Editing a minibinder against hemoglobin-like protein YjbI

The target is hemoglobin-like protein YjbI from Hyphomicrobiales.

Target sequence: MNEVVQKGRSLYHELGGEEAIRRLVDIFYDIVEQDEDAAELHLLHRRGHGVAHSREEQFNYLCGFFGGPSYYVQKHGHSRLKEIHEHVAIGPELRDLWLKCMRQAVDKAELPERLQDLILRHFTFAAETTRNRE

Starting binder sequence: SLEEKMEELIEENPELADELSDEEVKEIVADYPKEIMKLLKENLGMDFDFTEEEAYFMLQSMMQDPEKRKVVKIIVKKYLQ

Co-folded model of the target and the binder:
Amino acid sequence: MNEVVQKGRSLYHELGGEEAIRRLVDIFYDIVEQDEDAAELHLLHRRGHGVAHSREEQFNYLCGFFGGPSYYVQKHGHSRLKEIHEHVAIGPELRDLWLKCMRQAVDKAELPERLQDLILRHFTFAAETTRNRE
Amino acid sequence: SLEEKMEELIEENPELADELSDEEVKEIVADYPKEIMKLLKENLGMDFDFTEEEAYFMLQSMMQDPEKRKVVKIIVKKYLQ
Repeated sequence: MNEVVQKGRSLYHELGGEEAIRRLVDIFYDIVEQDEDAAELHLLHRRGHGVAHSREEQFNYLCGFFGGPSYYVQKHGHSRLKEIHEHVAIGPELRDLWLKCMRQAVDKAELPERLQDLILRHFTFAAETTRNRE
Repeated sequence: SLEEKMEELIEENPELADELSDEEVKEIVADYPKEIMKLLKENLGMDFDFTEEEAYFMLQSMMQDPEKRKVVKIIVKKYLQ
């Protein structure tokens, strides 16, 4: 592959496309459901629409987030992360728990090693801009 | 907070957010990602170091969120001035 193809590339494609995003999200939510340390995050999802719904919504969001298909926008008409979470109290502790679970998921998802720190930085930036409580 | 700084930047520069098309902004970001990220960091008070590739992908991700897209557009316009 040459520079012209790489200039048009997205992080979505670099990570492995739809299959890679699906794998990451599934592993993330398996951790949320199973890890005792993730209990607060698991409960938050059960109070909402449930974990199965959240798997699909997060998959749809992350595809677009990394520059792939905008499934979330197609379904909901927007992708404003802050608005999506306006009904949930997100303080530093919940943010950090989410990032901890996501780091574990990234470690297990068979993603390109050179991109793992980069996507965790993306998640960190997104989580901080979603935080709505001190 | 970072969110408050982004909102403030948008409020202070409403004209700049609308001067460039999405495509024009994407072209500049592709050509000068480190320079755009440096200016963005200065305006938002961020202390992140990015390689050129990392800056490009971060800016690309920000373009996917409508509010963050406005921030990137403002920064690109400031860069061109």

All structures and binding outcomes here come from computation, not measurement.

1. Problem: The starting binder, our first parent sequence, has no reliable pose from which to read contacts. Is predicted binding preserved, improved or reduced with glycine in place of its Ser61 and leucine in place of Glu67? Solution: Reduced, so the parent sequence stays. The pose remains uncertain, leaving the decline unexplained.

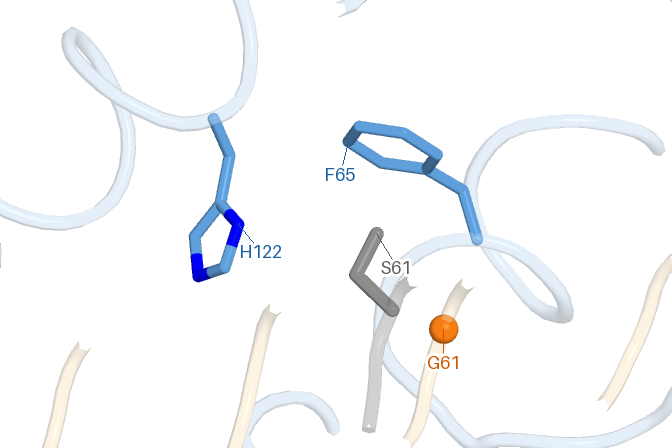
Glycine in place of Ser61, with the old side chain gray, the new residue orange, and target Phe65 and His122 blue. These views use one predicted model apiece and draw its polar contacts as dashes; the text counts only contacts that most of the models share.

2. Problem: Is predicted binding better, worse or the same with asparagine in place of binder Ser1, leucine in place of Met58 and leucine in place of Glu67? Solution: About the same, and nothing is kept. There are still no dependable contacts to interpret.

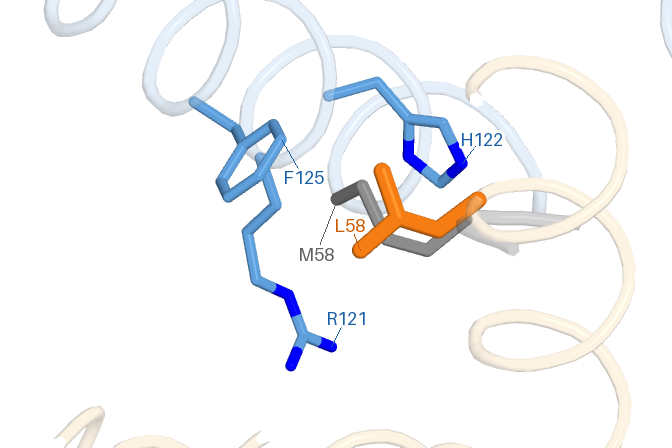
Leucine in place of Met58, with target Arg121, His122 and Phe125.

3. Problem: How does binding look with asparagine in place of Ser1, glycine in place of Ser61 and valine in place of Ile75? Solution: Promising: predicted binding improves, and this becomes the parent sequence. A pose emerges, with Asn1 against target Lys82, Gly61 grazing target Gly64, Phe65 and Gly67, and Val75 without a lasting contact. Glycine may allow a closer approach, but both it and Asn1 appeared earlier, alongside Leu67, without a gain.

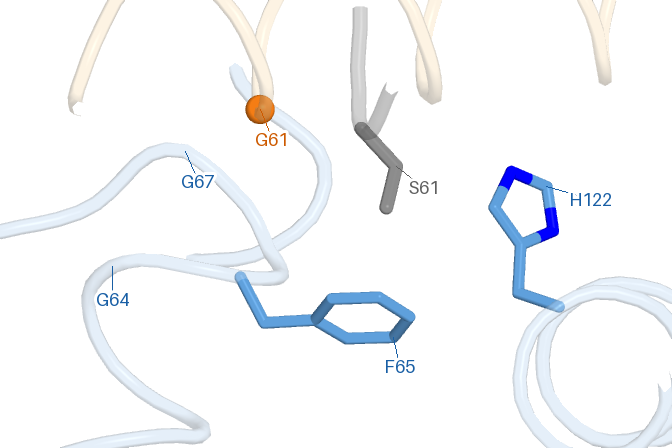
Glycine in place of Ser61, with target Gly64, Phe65 and Gly67.

4. Problem: Asn1 touches target Lys82, Leu2 meets target Phe125, and Glu53 forms a salt bridge with target Arg114 while touching Leu118. If only predicted improvements qualify, does a design with serine in place of Asn1, glutamine in place of Leu2 and isoleucine in place of Glu53? Solution: It doesn't; predicted binding plunges. The pose becomes uncertain, plausibly because a charge pair and a nonpolar contact go together.

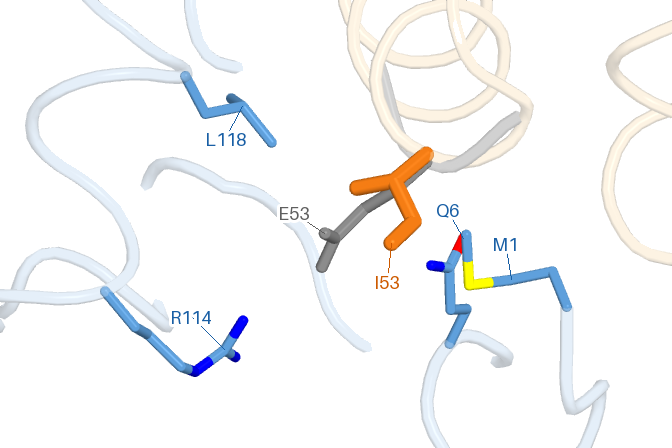
Isoleucine in place of Glu53, overlaid on the earlier pose, with target Arg114 and Leu118.

5. Problem: Tyr56 skims target Gln6 through Arg9, and Phe57 rests against target Ser10, Leu11 and Leu118. Is predicted binding preserved, improved or reduced with glutamate in place of Tyr56 and tryptophan in place of Phe57? Solution: Greatly reduced, with no trustworthy pose. Tryptophan may be too bulky, or the added charge unwelcome.

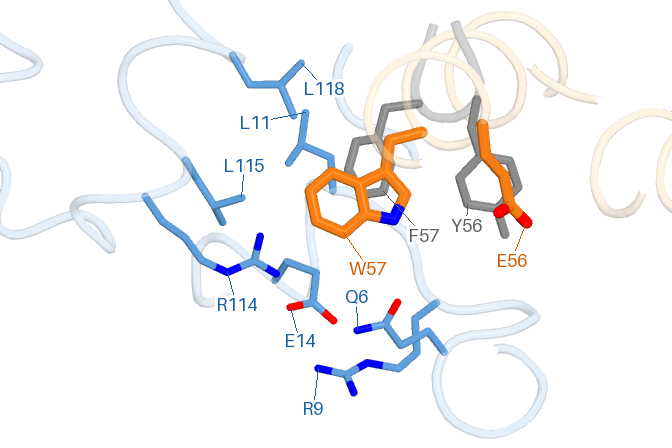
Glutamate and tryptophan in place of Tyr56 and Phe57, with target Arg9, Leu11 and Leu118.

6. Problem: Asp49's backbone hydrogen-bonds to target Arg121, Glu53 pairs with target Arg114, and Tyr56 brushes the target. Is predicted binding better, worse or the same with glutamate in place of Asp49, tryptophan in place of Glu53 and glutamine in place of Tyr56? Solution: Far worse, and the pose is unresolved. Losing Glu53's charge is again one suspect.

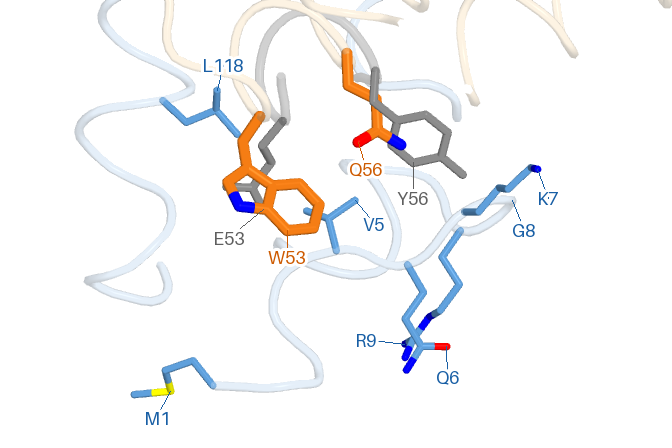
Tryptophan and glutamine in place of Glu53 and Tyr56, with target Gln6, Arg9 and Leu118.

7. Problem: Asn1 touches target Lys82, and Met58 lies against target His122 and Phe125. How do serine in place of Asn1 and phenylalanine in place of Met58 look? Solution: Poor; predicted binding deteriorates sharply, leaving no clear pose. A rigid ring may not fit where flexible methionine does, though losing Asn1 could also matter.

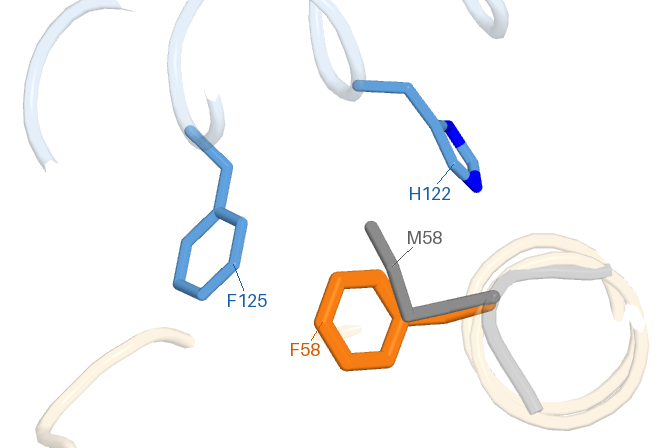
Phenylalanine in place of Met58, overlaid on the earlier pose, with target His122 and Phe125.

8. Problem: Leu2 meets target Phe125, Glu7 pairs with target Arg80, and Phe57 covers target Ser10, Leu11 and Leu118. Does tyrosine in place of all three qualify as an improvement? Solution: It qualifies; predicted binding rises, giving a new parent sequence. Tyr2 reaches target Thr129 as well as Phe125, Tyr7 touches and hydrogen-bonds to Arg80, and Tyr57 keeps the old partners. Broader packing may outweigh losing the salt bridge and binder Gln64's hydrogen bond to target Gly68.

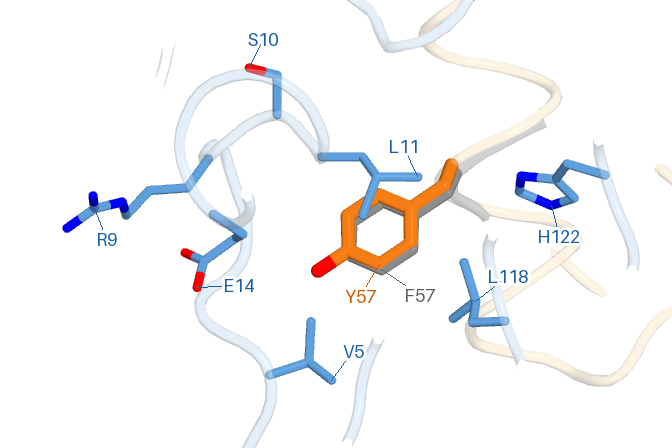
Tyrosine in place of Phe57, with target Ser10, Leu11 and Leu118.

9. Problem: Tyr2 contacts target Phe125 and Thr129, while loop residue Asp65 touches target Val73 and hydrogen-bonds to Ser79's backbone and side chain. Is predicted binding preserved, improved or reduced with isoleucine in place of Tyr2 and asparagine in place of Asp65? Solution: Greatly reduced, with no dependable pose. Neutral asparagine may accept those bonds less well, or isoleucine's branching may fit poorly.

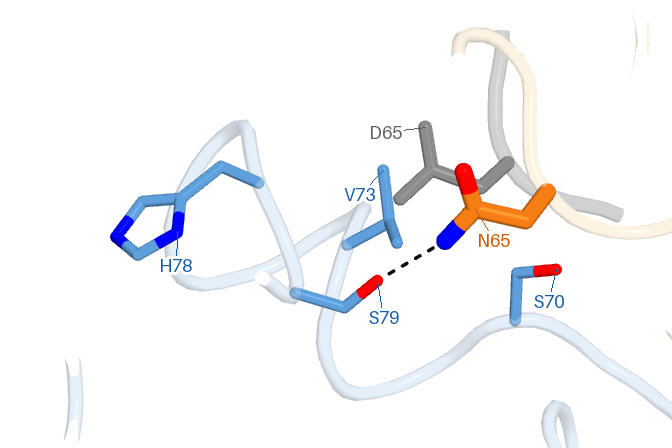
Asparagine in place of Asp65, with target Val73 and Ser79.

10. Problem: Glu4 has no lasting partner, and Met58 meets target His122 and Phe125. Is predicted binding better, worse or the same with aspartate in place of Glu4 and leucine in place of Met58? Solution: Better, and both edits join the parent sequence. Asp4 forms a salt bridge with target Lys82, while Leu58 retains methionine's partners. The shorter acid may position its charge better, though neither edit is tested alone.

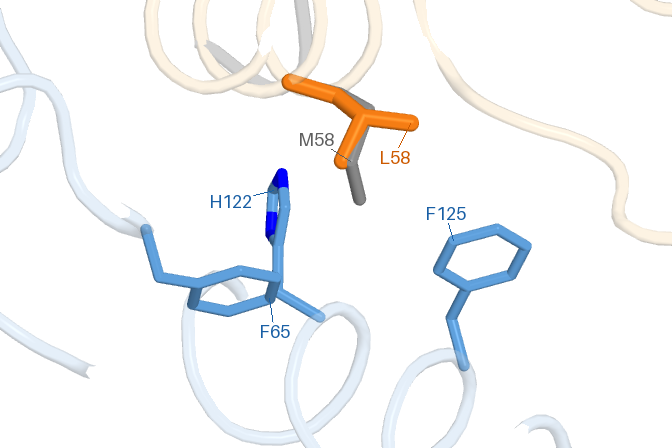
Leucine in place of Met58, with target Phe65, His122 and Phe125.

11. Problem: Asp49's backbone bonds to target Arg121. Glu54 nestles among target Leu118, Arg121 and His122, pairing with the arginine. How do tryptophan in place of Asp49 and leucine in place of Glu54 look? Solution: Poor; predicted binding falls steeply, and the pose becomes doubtful. Removing two acids beside a positive arginine is a likely cause.

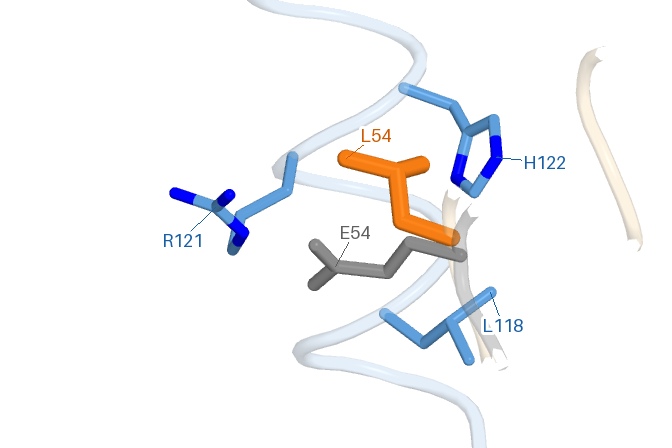
Leucine in place of Glu54, overlaid on the earlier pose, with target Leu118, Arg121 and His122.

12. Problem: Asp4 and Glu67 pair with target Lys82 and Arg80 respectively, and Phe50 touches target Phe125. Does a design with glutamine in place of Asp4, methionine in place of Phe50 and aspartate in place of Glu67 make the cut? Solution: It doesn't; predicted binding drops heavily. No convincing pose remains, perhaps because the edits remove a charge, a ring and some reach.

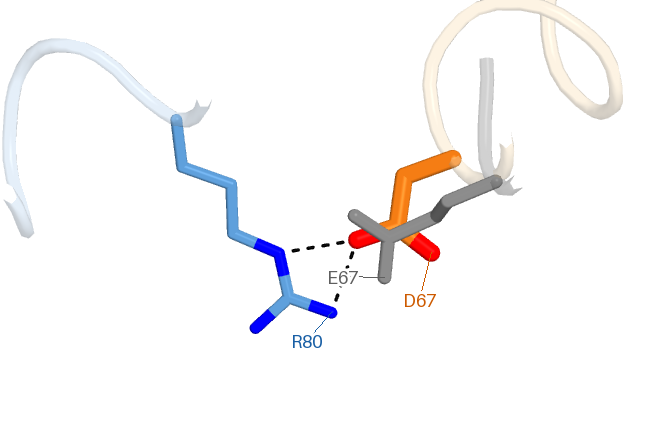
Aspartate in place of Glu67, with target Arg80.

13. Problem: In a binder loop, Asp49 bonds to target Arg121 and Phe50 meets target Phe125. Is predicted binding preserved, improved or reduced with tyrosine in place of Asp49 and threonine in place of Phe50? Solution: Greatly reduced. Both newcomers merely graze Arg121. Binder Phe48 also loses target Thr124, and Leu58 loses Phe125, suggesting that this loop supports neighboring packing.

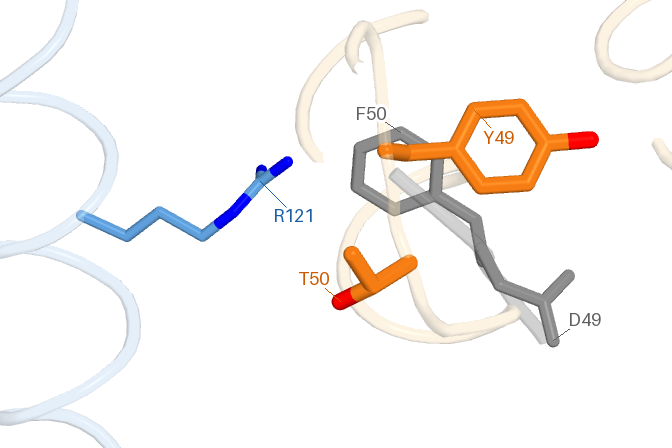
Tyrosine and threonine in place of Asp49 and Phe50, with target Arg121 and the old binder overlaid on the new pose.

14. Problem: Tyr56 now hydrogen-bonds to target Gly8's backbone, and Leu58 contacts target His122 and Phe125. Is predicted binding better, worse or the same with threonine in place of Tyr56 and valine in place of Leu58? Solution: Far worse. Thr56 has no stable partner, Val58 keeps only His122, and binder Glu54 loses that histidine. Both replacements are probably too short.

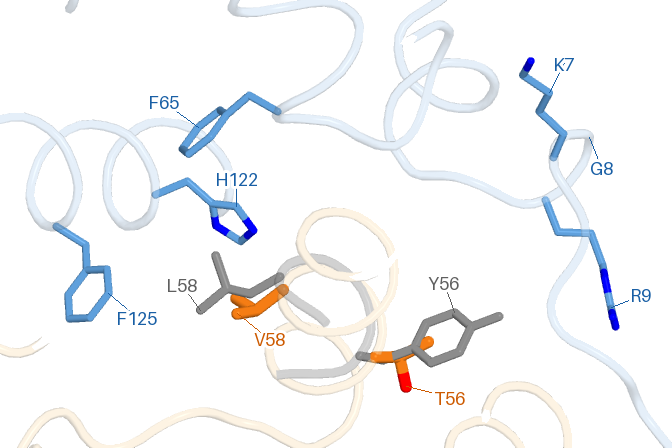
Threonine and valine in place of Tyr56 and Leu58, with target Gly8, His122 and Phe125.

15. Problem: Glu54 pairs with target Arg121, while Tyr56 and Leu58 hold the contacts just described. How do aspartate in place of Glu54, lysine in place of Tyr56 and glycine in place of Leu58 look? Solution: Poor; predicted binding deteriorates severely. Asp54 keeps the salt bridge but loses the packing, Lys56 finds no regular partner, and Gly58 only brushes target His122. Charge pairing alone seems insufficient.

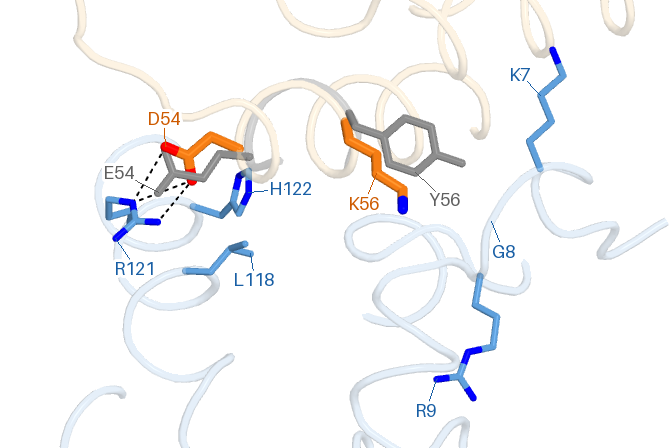
Aspartate and lysine in place of Glu54 and Tyr56, with target Gly8, Arg121 and His122.

16. Problem: Tyr57 covers target Ser10, Leu11 and Leu118, and Gly61 skims target Gly64, Phe65 and Gly67. Does leucine in place of both qualify as an improvement? Solution: It doesn't; predicted binding drops sharply. Leu57 loses Leu118, Leu61 meets target Phe66 and His122, and the pose shifts, bringing binder Glu53 near like-charged target Glu14. Bulk at position 61 may push the helix out of place.

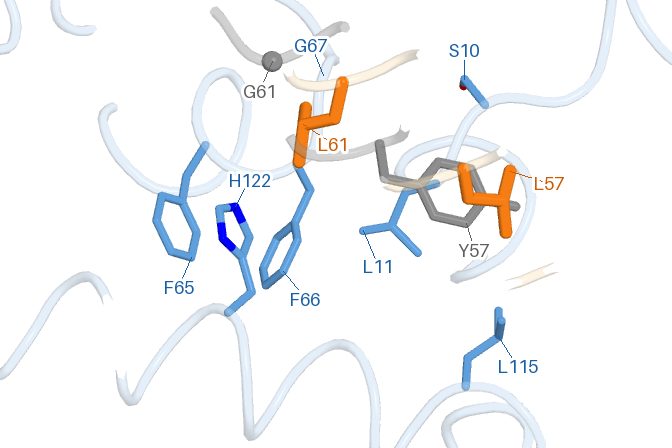
Leucine in place of Tyr57 and Gly61, with target Leu11, Phe66 and His122.

17. Problem: Tyr7 now only grazes target Arg80, and Ala30 has no consistent contact. Is predicted binding preserved, improved or reduced with glutamate in place of Tyr7 and leucine in place of Ala30? Solution: Improved, making this the parent sequence. Glu7 likewise grazes Arg80, while Leu30 settles against target Gln6. Leucine's longer reach may help, though its effect is not isolated.

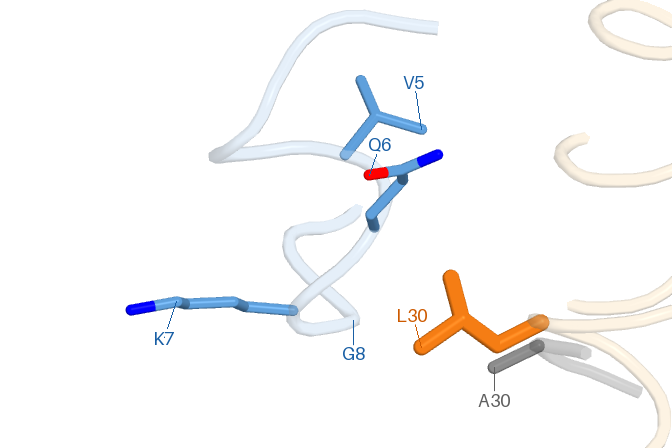
Leucine in place of Ala30, with target Val5 through Gly8.

18. Problem: Leu30 touches target Gln6, Phe48 lies against target Arg121, Thr124 and Phe125, and Glu67 pairs with target Arg80. Is predicted binding better, worse or the same with alanine in place of Leu30, isoleucine in place of Phe48 and leucine in place of Glu67? Solution: Far worse. Ala30 just brushes target Lys7, Ile48 retains only Phe125, and Leu67 touches Arg80 without pairing. Binder Glu7 takes over that salt bridge, apparently without offsetting the lost packing.

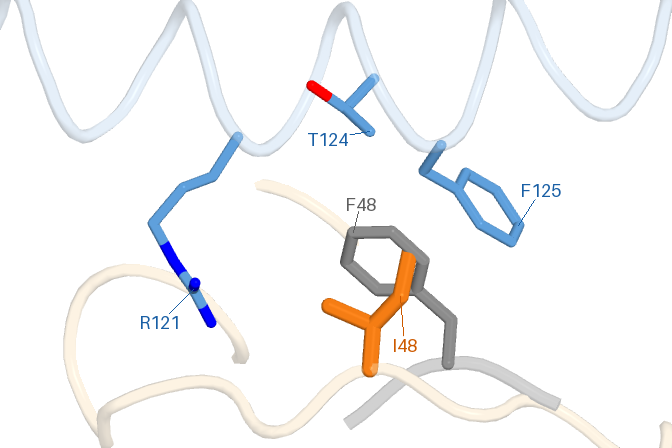
Isoleucine in place of Phe48, with target Arg121, Thr124 and Phe125.

19. Problem: Asn43 has no lasting contact, while Lys68 hydrogen-bonds to target Ser79's backbone and side chain. Do lysine in place of Asn43 and tyrosine in place of Lys68 make the cut? Solution: They don't; predicted binding falls steeply. Lys43 stays unengaged, and Tyr68 trades Ser79 for target Arg80 and the Leu81 backbone. Binder Phe48 and Phe50 lose packing, suggesting that the trade disturbs distant contacts.

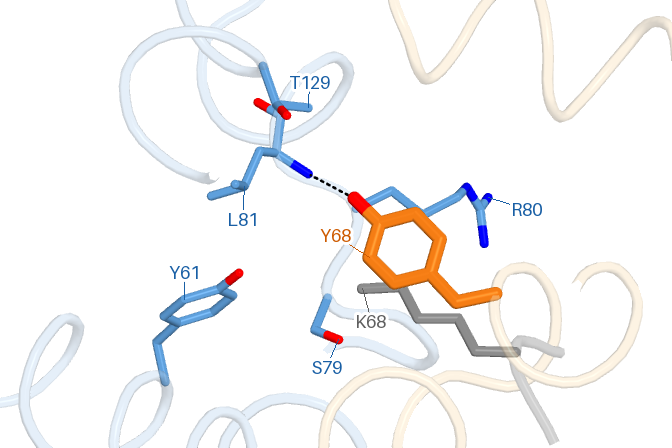
Tyrosine in place of Lys68, with target Ser79, Arg80 and Leu81.

Design 17 is the best overall, with a confidently modelled interface and far better predicted binding than the start. It carries forward Asn1, Tyr2, Asp4, Leu30, Tyr57, Leu58, Gly61 and Val75, with Glu7 restored.

Final binder sequence: NYEDKMEELIEENPELADELSDEEVKEIVLDYPKEIMKLLKENLGMDFDFTEEEAYYLLQGMMQDPEKRKVVKIVVKKYLQ

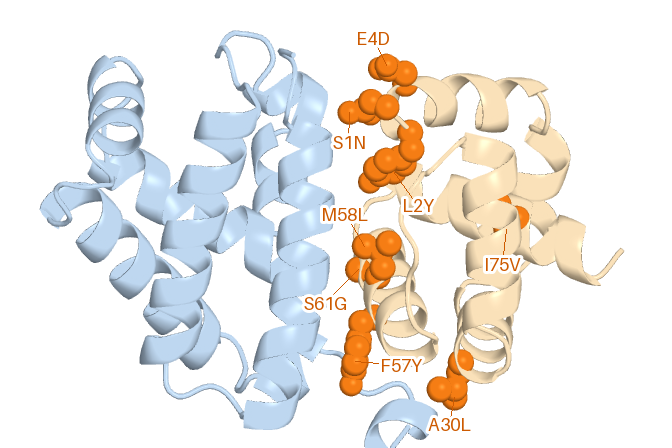
The final complex, with the target pale blue, the binder pale orange and side chains that differ from the start as orange spheres.

What, then, does this target want? The predictions favor aromatic and nonpolar side chains along the target helix bearing Leu118, His122 and Phe125, supplied by binder Tyr2, Phe48, Phe50, Tyr57 and Leu58. Binder Leu30 and Tyr56 extend the packing toward the target's amino terminus.

Around that core, they favor acids facing positive charges: binder Asp4, Glu53, Glu54 and Glu67 pair with target Lys82, Arg114, Arg121 and Arg80 respectively. Binder Asp65 and Lys68 supply hydrogen bonds to target Ser79.

They disfavor removing those acids or hydrogen bonds, losing the rings at binder positions 48, 50, 56 and 57, putting a small or aromatic residue at 58, and adding bulk at 61. Because every design combines edits, each of these preferences remains an inference.